# Design review: a minibinder for a bacterial BFN domain-containing protein

Target sequence: MLLKMKVFGLTIDPVTNVPIVILKDEDEKNALPVWIGVLEASAIASELEKVQFTRPMTHDLLKEVVRQTGASVNKIEVTDLKDNVYYATIFLTGRDGDFKVDSRPSDAIALALRTNAPIFVESTVLDKSRSMDLKTEPKQKVKDSSSSLDDFAPGDFGKYKM

Starting binder: GEREELEERLEEAFREQQYYKEKLRERTKGKSIWEIVKMDKDEEYAYYYKRARKALREYLIALDKLQ

Computed backbone of the complex, before any changes:
Amino acid sequence: MLLKMKVFGLTIDPVTNVPIVILKDEDEKNALPVWIGVLEASAIASELEKVQFTRPMTHDLLKEVVRQTGASVNKIEVTDLKDNVYYATIFLTGRDGDFKVDSRPSDAIALALRTNAPIFVESTVLDKSRSMDLKTEPKQKVKDSSSSLDDFAPGDFGKYKM
Amino acid sequence: GEREELEERLEEAFREQQYYKEKLRERTKGKSIWEIVKMDKDEEYAYYYKRARKALREYLIALDKLQ
């Protein structure tokens, strides 16, 4: 069963400092946290803040390539969670009919925001995420292993070519 | 000059973002992700989040102008 969800916000895992995008359904009864990379988090954040860059960012370029080929983004779906890896699919309509593209959820979400496409999540992904050992706890265990994880703050994405 | 002014704005926005990012980390310390996803209803967390977003926006604008 597919649940329509929206980007509720971005946060940082306080233990690992890894960015998390939070999806919630309209009733806010269901939430899906997705750990994502810093560059992908900045692509999502920049669209949420509606920052207009002088040059197209990667996901702006992707949107334009899709548009120039005569295709449109219908929706994206987060389809599976396997071995702690989330899978997503971008659904498109082109000149010769519908097609779909495998994607990381972070890239699919960044594209969906730019194209105003709806985001759906399979209910099995929600079930798996709740039963999965998704940790911001216990701090003692993670602090021992993550003491070398300093600090790729959102401010560091300025070092990436823009 | 104009470039120095933009660099100062960039630096100020970066510091403000780091300050509120740290406040968010302190506010969420010891909480599970399932607790954190509900923290939009925590007034203090919501304030820090809003300020961090504003600082991020200023940072991005300044950075783009400096290219």

All structures and binding outcomes here were computed, with no experimental measurements behind them.

## Q17H

Predicted binding after Q17H was about the same. Neither glutamine nor histidine held a lasting target contact from this site in binder helix 1, and the starting design remained the running best.

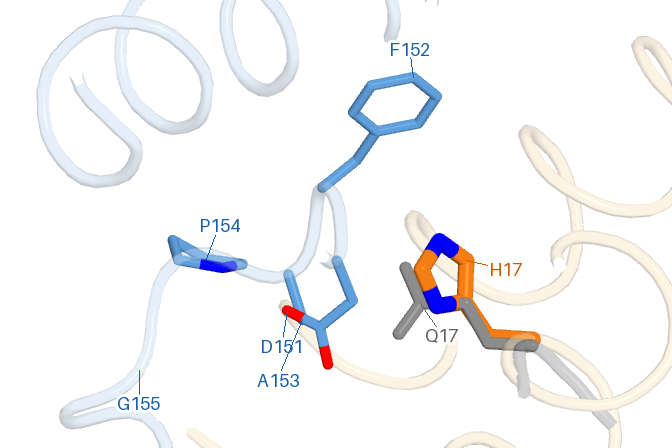
Q17H near target D151 through G155, with the old side chain gray, the new one orange and target residues blue. In every panel, a dashed line is a polar contact in that particular model; the description keeps to bonds found in a majority of the models.

## R25K/L60F

For the R25K/L60F variant, modelled binding strength grew. In helix 1, lysine kept arginine's contact with target P14 and hydrogen bond to N17, and also reached I12. In helix 3, phenylalanine retained target S46, V51 and F53 while adding A45 and P154. The ring plausibly filled this largely nonpolar patch better, although the pose shifted and neither swap was tested alone. Both were carried forward.

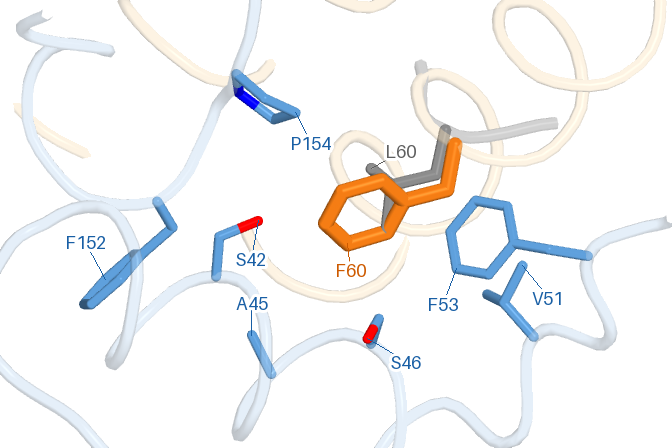
L60F among target A45, S46, V51, F53 and P154.

## K21Q/F60L

The K21Q/F60L variant seemed, in prediction, to bind less strongly than the running best. Restoring leucine gave up target A45 and P154, again suggesting that the ring was useful. In helix 1, K21Q traded faint contacts with target D150 and D151 for a faint one with I12, and may have shared the blame.

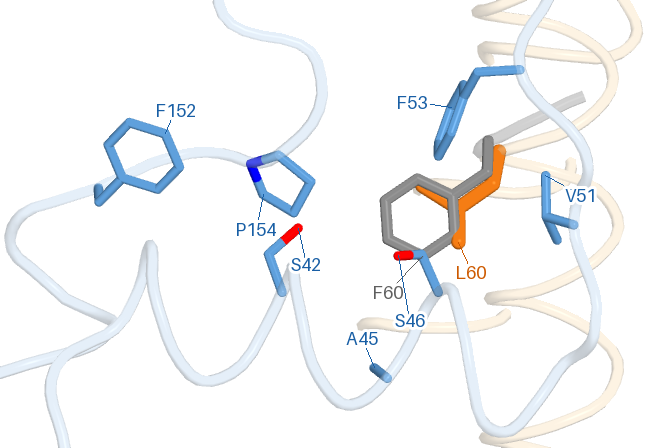
F60L beside target A45, S46, V51, F53 and P154.

## D64N

Modelling suggested that D64N severely hindered recognition of the target. The helix 3 aspartate had rested against target F53 and T54, hydrogen-bonding to the latter's backbone and side chain. With asparagine, the binder could not be placed reliably. An amide can also form hydrogen bonds, so the old contacts did not explain so large a loss.

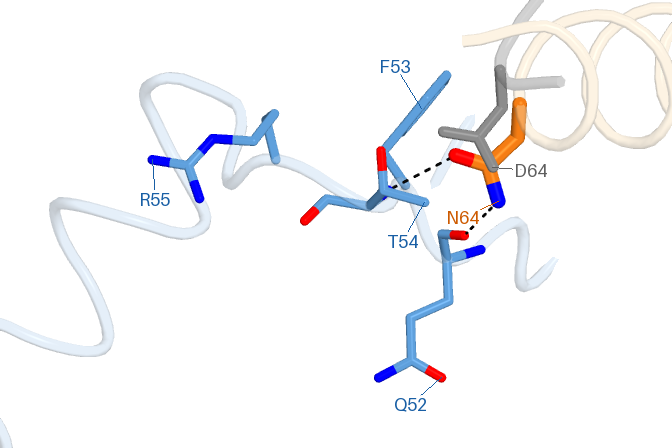
D64N with target Q52, F53, T54 and R55.

## Y45R

Set against the running best, the Y45R variant was predicted to bind far more weakly. The helix 3 tyrosine had hydrogen-bonded to target T11, and no dependable binding mode emerged without it. Flexible, charged arginine was probably a poor substitute for a hydroxyl held on a rigid ring.

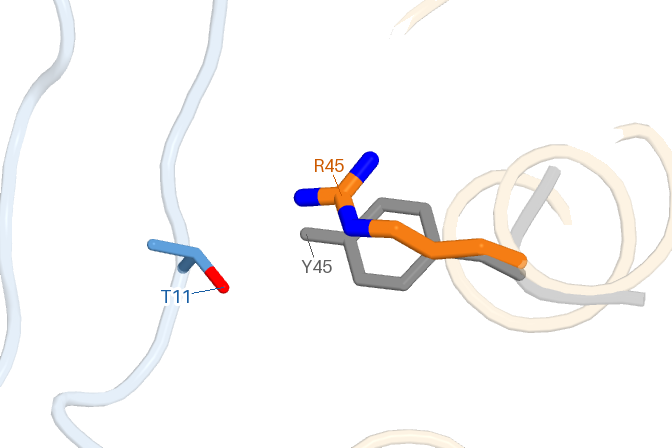
Y45R with target T11.

## S32Q/R53K

With S32Q/R53K included, the binder was expected to underperform the running best. The loop swap S32Q lost a marginal contact with target K135, while lysine in helix 3 preserved arginine's salt bridge to target E49. Arginine's broader charged group may have suited that carboxylate better, but the contacts showed no clear cause.

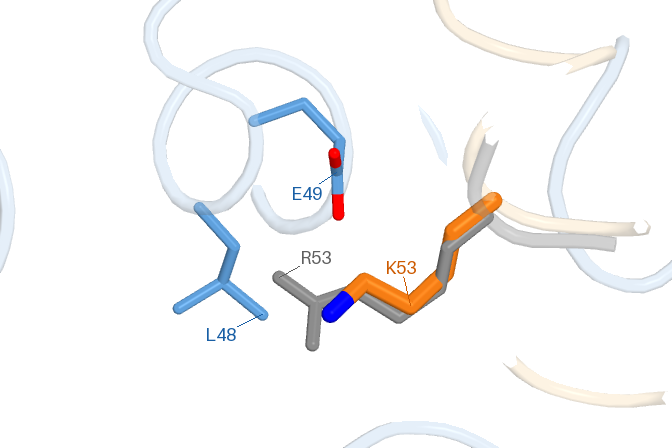
R53K beside target L48 and E49.

## K21L/K38N/R57K/D64N

Computed binding after K21L/K38N/R57K/D64N was stronger. Binder L21 made a hydrophobic contact with target I12, where lysine had only grazed D150 and D151. In helix 2, N38 replaced an unengaged lysine and hydrogen-bonded to target K24. Binder K57 stayed against target E49, as arginine had.

In a shifted pose, binder N64 kept aspartate's contacts and added a hydrogen bond to the target Q52 backbone. D64N had been very damaging alone, so its effect apparently depended on the accompanying swaps. All four entered the running best, with none individually earning the credit.

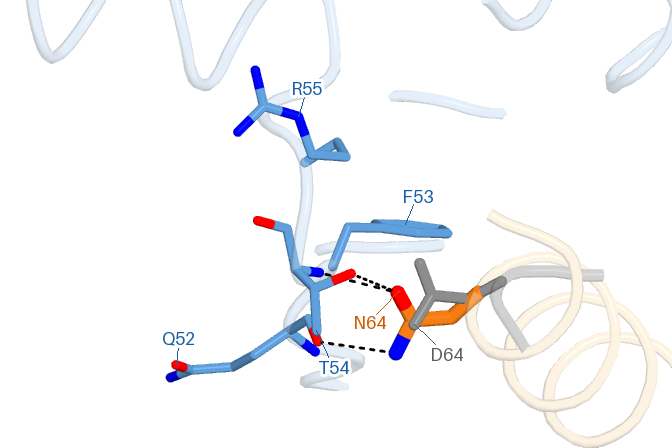
D64N alongside target Q52, F53, T54 and R55.

## T28A

For the T28A variant, predicted binding strength rose. Threonine in helix 1 had only brushed target P14, whereas alanine settled against it, and binder Y49 gained packing against target L10. A small nonpolar side chain probably allowed a closer fit to the proline ring. The swap was kept.

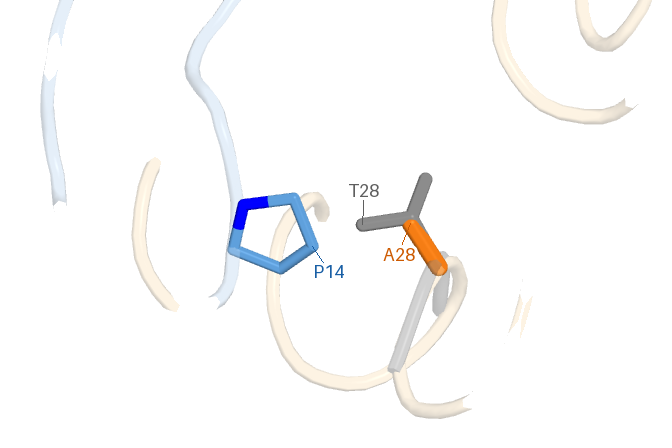
T28A next to target P14.

## E7P/D40N/L56K/K57I

The modelled E7P/D40N/L56K/K57I variant appeared to bind far less strongly than the running best. In helix 2, D40N removed a like-charge pairing with target E28 but sacrificed the salt bridge to K24. Binder I57 left target E49 for A45 and V51, while position 56 remained marginal. The pose moved, and binder K25 lost its hydrogen bond to target N17. Binder position 7 had no stable contact either way, but proline may have disrupted helix 1. Any of these could have contributed.

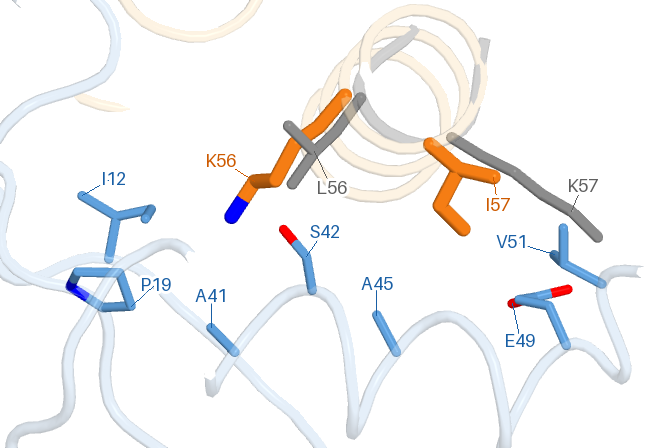
K57I and L56K near target A41, S42, A45, E49 and V51, with the old binder overlaid on the new pose.

## Y49V

The prediction indicated that Y49V greatly impaired target recognition. The helix 3 tyrosine had lain against target L10 and hydrogen-bonded to its backbone. Valine, short and lacking a hydroxyl, touched target T11 instead. The pose shifted and binder W34 lost its hold on target D133, suggesting that the tyrosine helped position the wider interface.

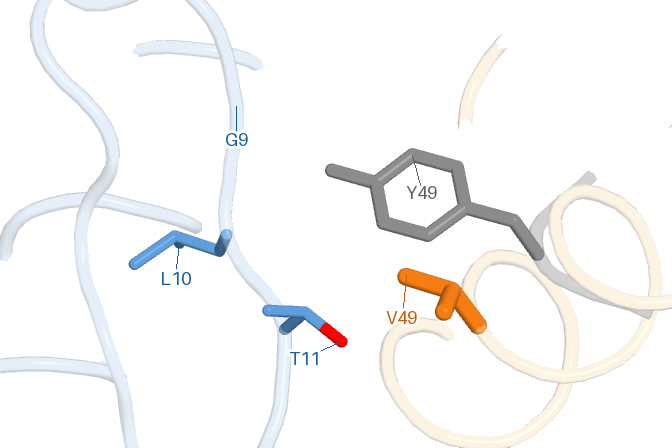
Y49V beside target G9, L10 and T11.

## E11F/F60Q

Compared with the running best, E11F/F60Q gave much weaker computed binding. Binder Q60 kept target S46 and V51 but lost S42, A45 and F53, and binder N64 lost a hydrogen bond to target T54. In helix 1, E11F brought a previously unengaged position onto target P154. Losing the ring at 60 seemed the likelier cause, though the swaps were not separated.

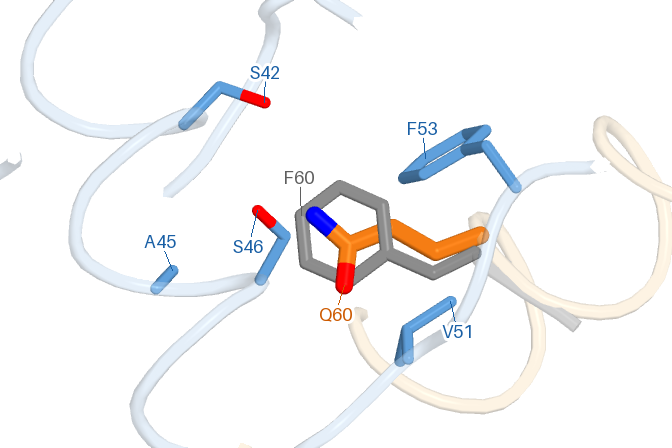
F60Q among target S42, A45, S46, V51 and F53.

## W34Y

As long as it carried W34Y, the binder was predicted to trail the running best. Tryptophan in helix 2 had spanned target P33, S129, R130 and D133, hydrogen-bonding to D133. Tyrosine bonded to S129 instead and covered only S129 and R130. The new bond apparently could not replace the larger ring's reach.

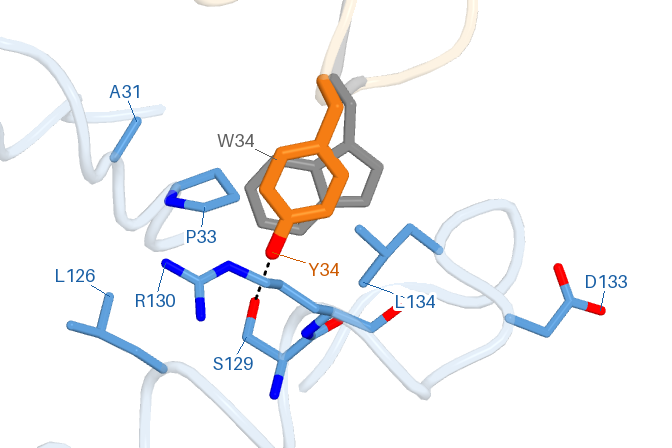
W34Y near target P33, S129, R130 and D133.

## V37L/Y59W

Predicted binding after V37L/Y59W was weaker. In helix 2, leucine kept valine's contact with target I22 and its backbone hydrogen bond to K24, but exchanged A31 for P33. Nearby, binder W34 lost target D133, perhaps through crowding. Binder position 59 also moved from target P154 to F157, leaving the cause unresolved.

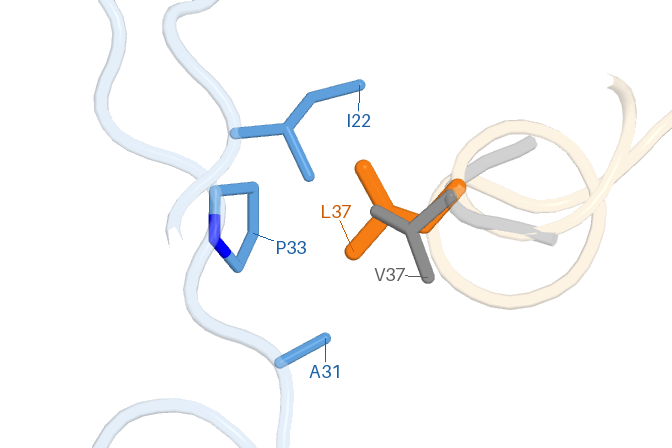
V37L beside target I22, A31 and P33.

## E11D/V37F/Y59F/F60T

For the E11D/V37F/Y59F/F60T variant, modelled binding strength fell sharply. No trustworthy pose remained to show new contacts. Binder E11 had been unengaged, and Y59 had touched target P154. Phenylalanine at 37 may have been too bulky against target I22 and A31, and threonine at 60 too small for the patch around target V51 and F53.

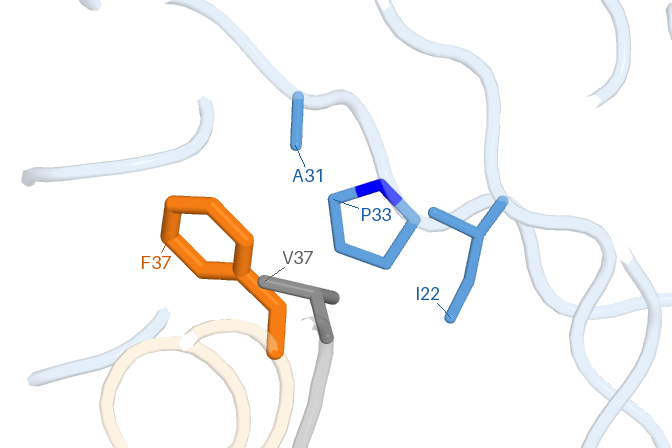
V37F with target I22, A31 and P33.

## I33V

The I33V variant seemed, by computation, to bind about as strongly as the running best. The shorter helix 2 side chain kept target P33 and W35 and traded I20 for L134. Binder W34 lost target D133 here too, suggesting that this contact was dispensable. The swap was not kept.

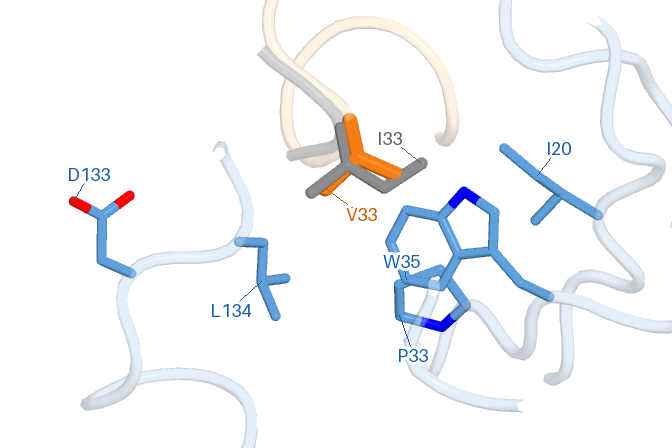
I33V among target I20, P33, W35 and L134.

## L63S

Modelling suggested that L63S left target recognition essentially unchanged. Serine gave up leucine's contact with target F53 near the end of helix 3, perhaps at little cost because binder F60 and N64 also covered that residue. The running best stood.

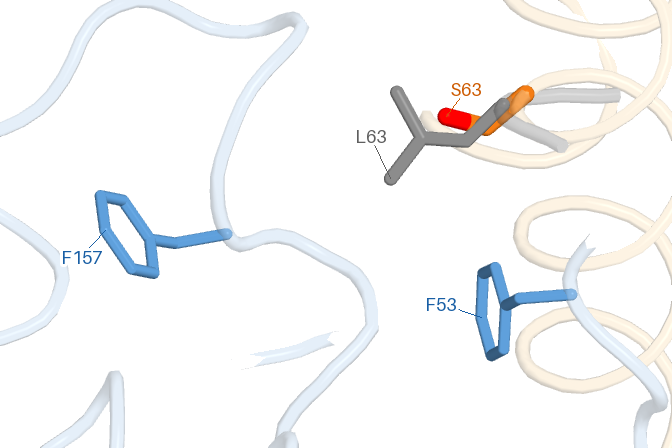
L63S near target F53 and F157.

## K21L/R25K/T28A/K38N/R57K/L60F/D64N

The overall best design carried these swaps and was predicted to bind far better than the start, with a confidently modelled interface.

Final binder: GEREELEERLEEAFREQQYYLEKLKERAKGKSIWEIVNMDKDEEYAYYYKRARKALKEYFIALNKLQ

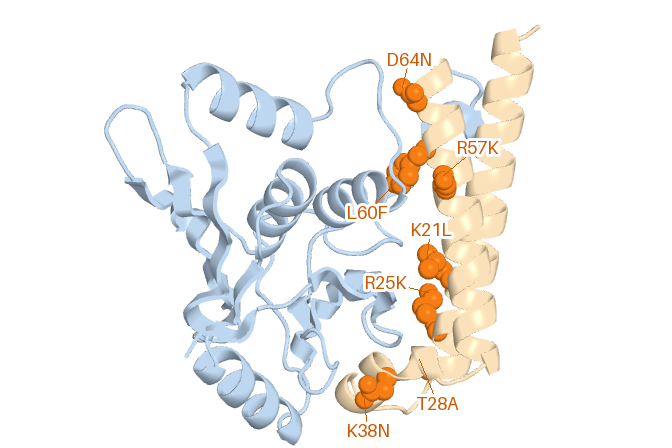
The final complex, with the target pale blue, the binder pale orange and side chains that differ from the start as orange spheres.

## What this target wants from a binder

The predictions favored aromatic anchors on binder helix 3: F60 against the patch around target A45, V51 and F53, with Y45 and Y49 hydrogen-bonding to the target strand at T11 and L10. On helix 2, they preferred tryptophan at 34 and accepted isoleucine or valine at 33. On helix 1, they favored alanine at 28 against target P14.

Less certain, because these positions changed in groups, were binder L21 and K25 against target I12, a compact V37, N38 and D40 facing target K24, and R53 and K57 facing target E49.

The predictions argued against replacing the aromatic anchors with smaller or charged residues and, more tentatively, against enlarging position 37, removing the D40 salt bridge or placing proline in helix 1. Asparagine at 64, bonding to target Q52 and T54, was favored only alongside K21L/K38N/R57K and should not be assumed to transfer alone.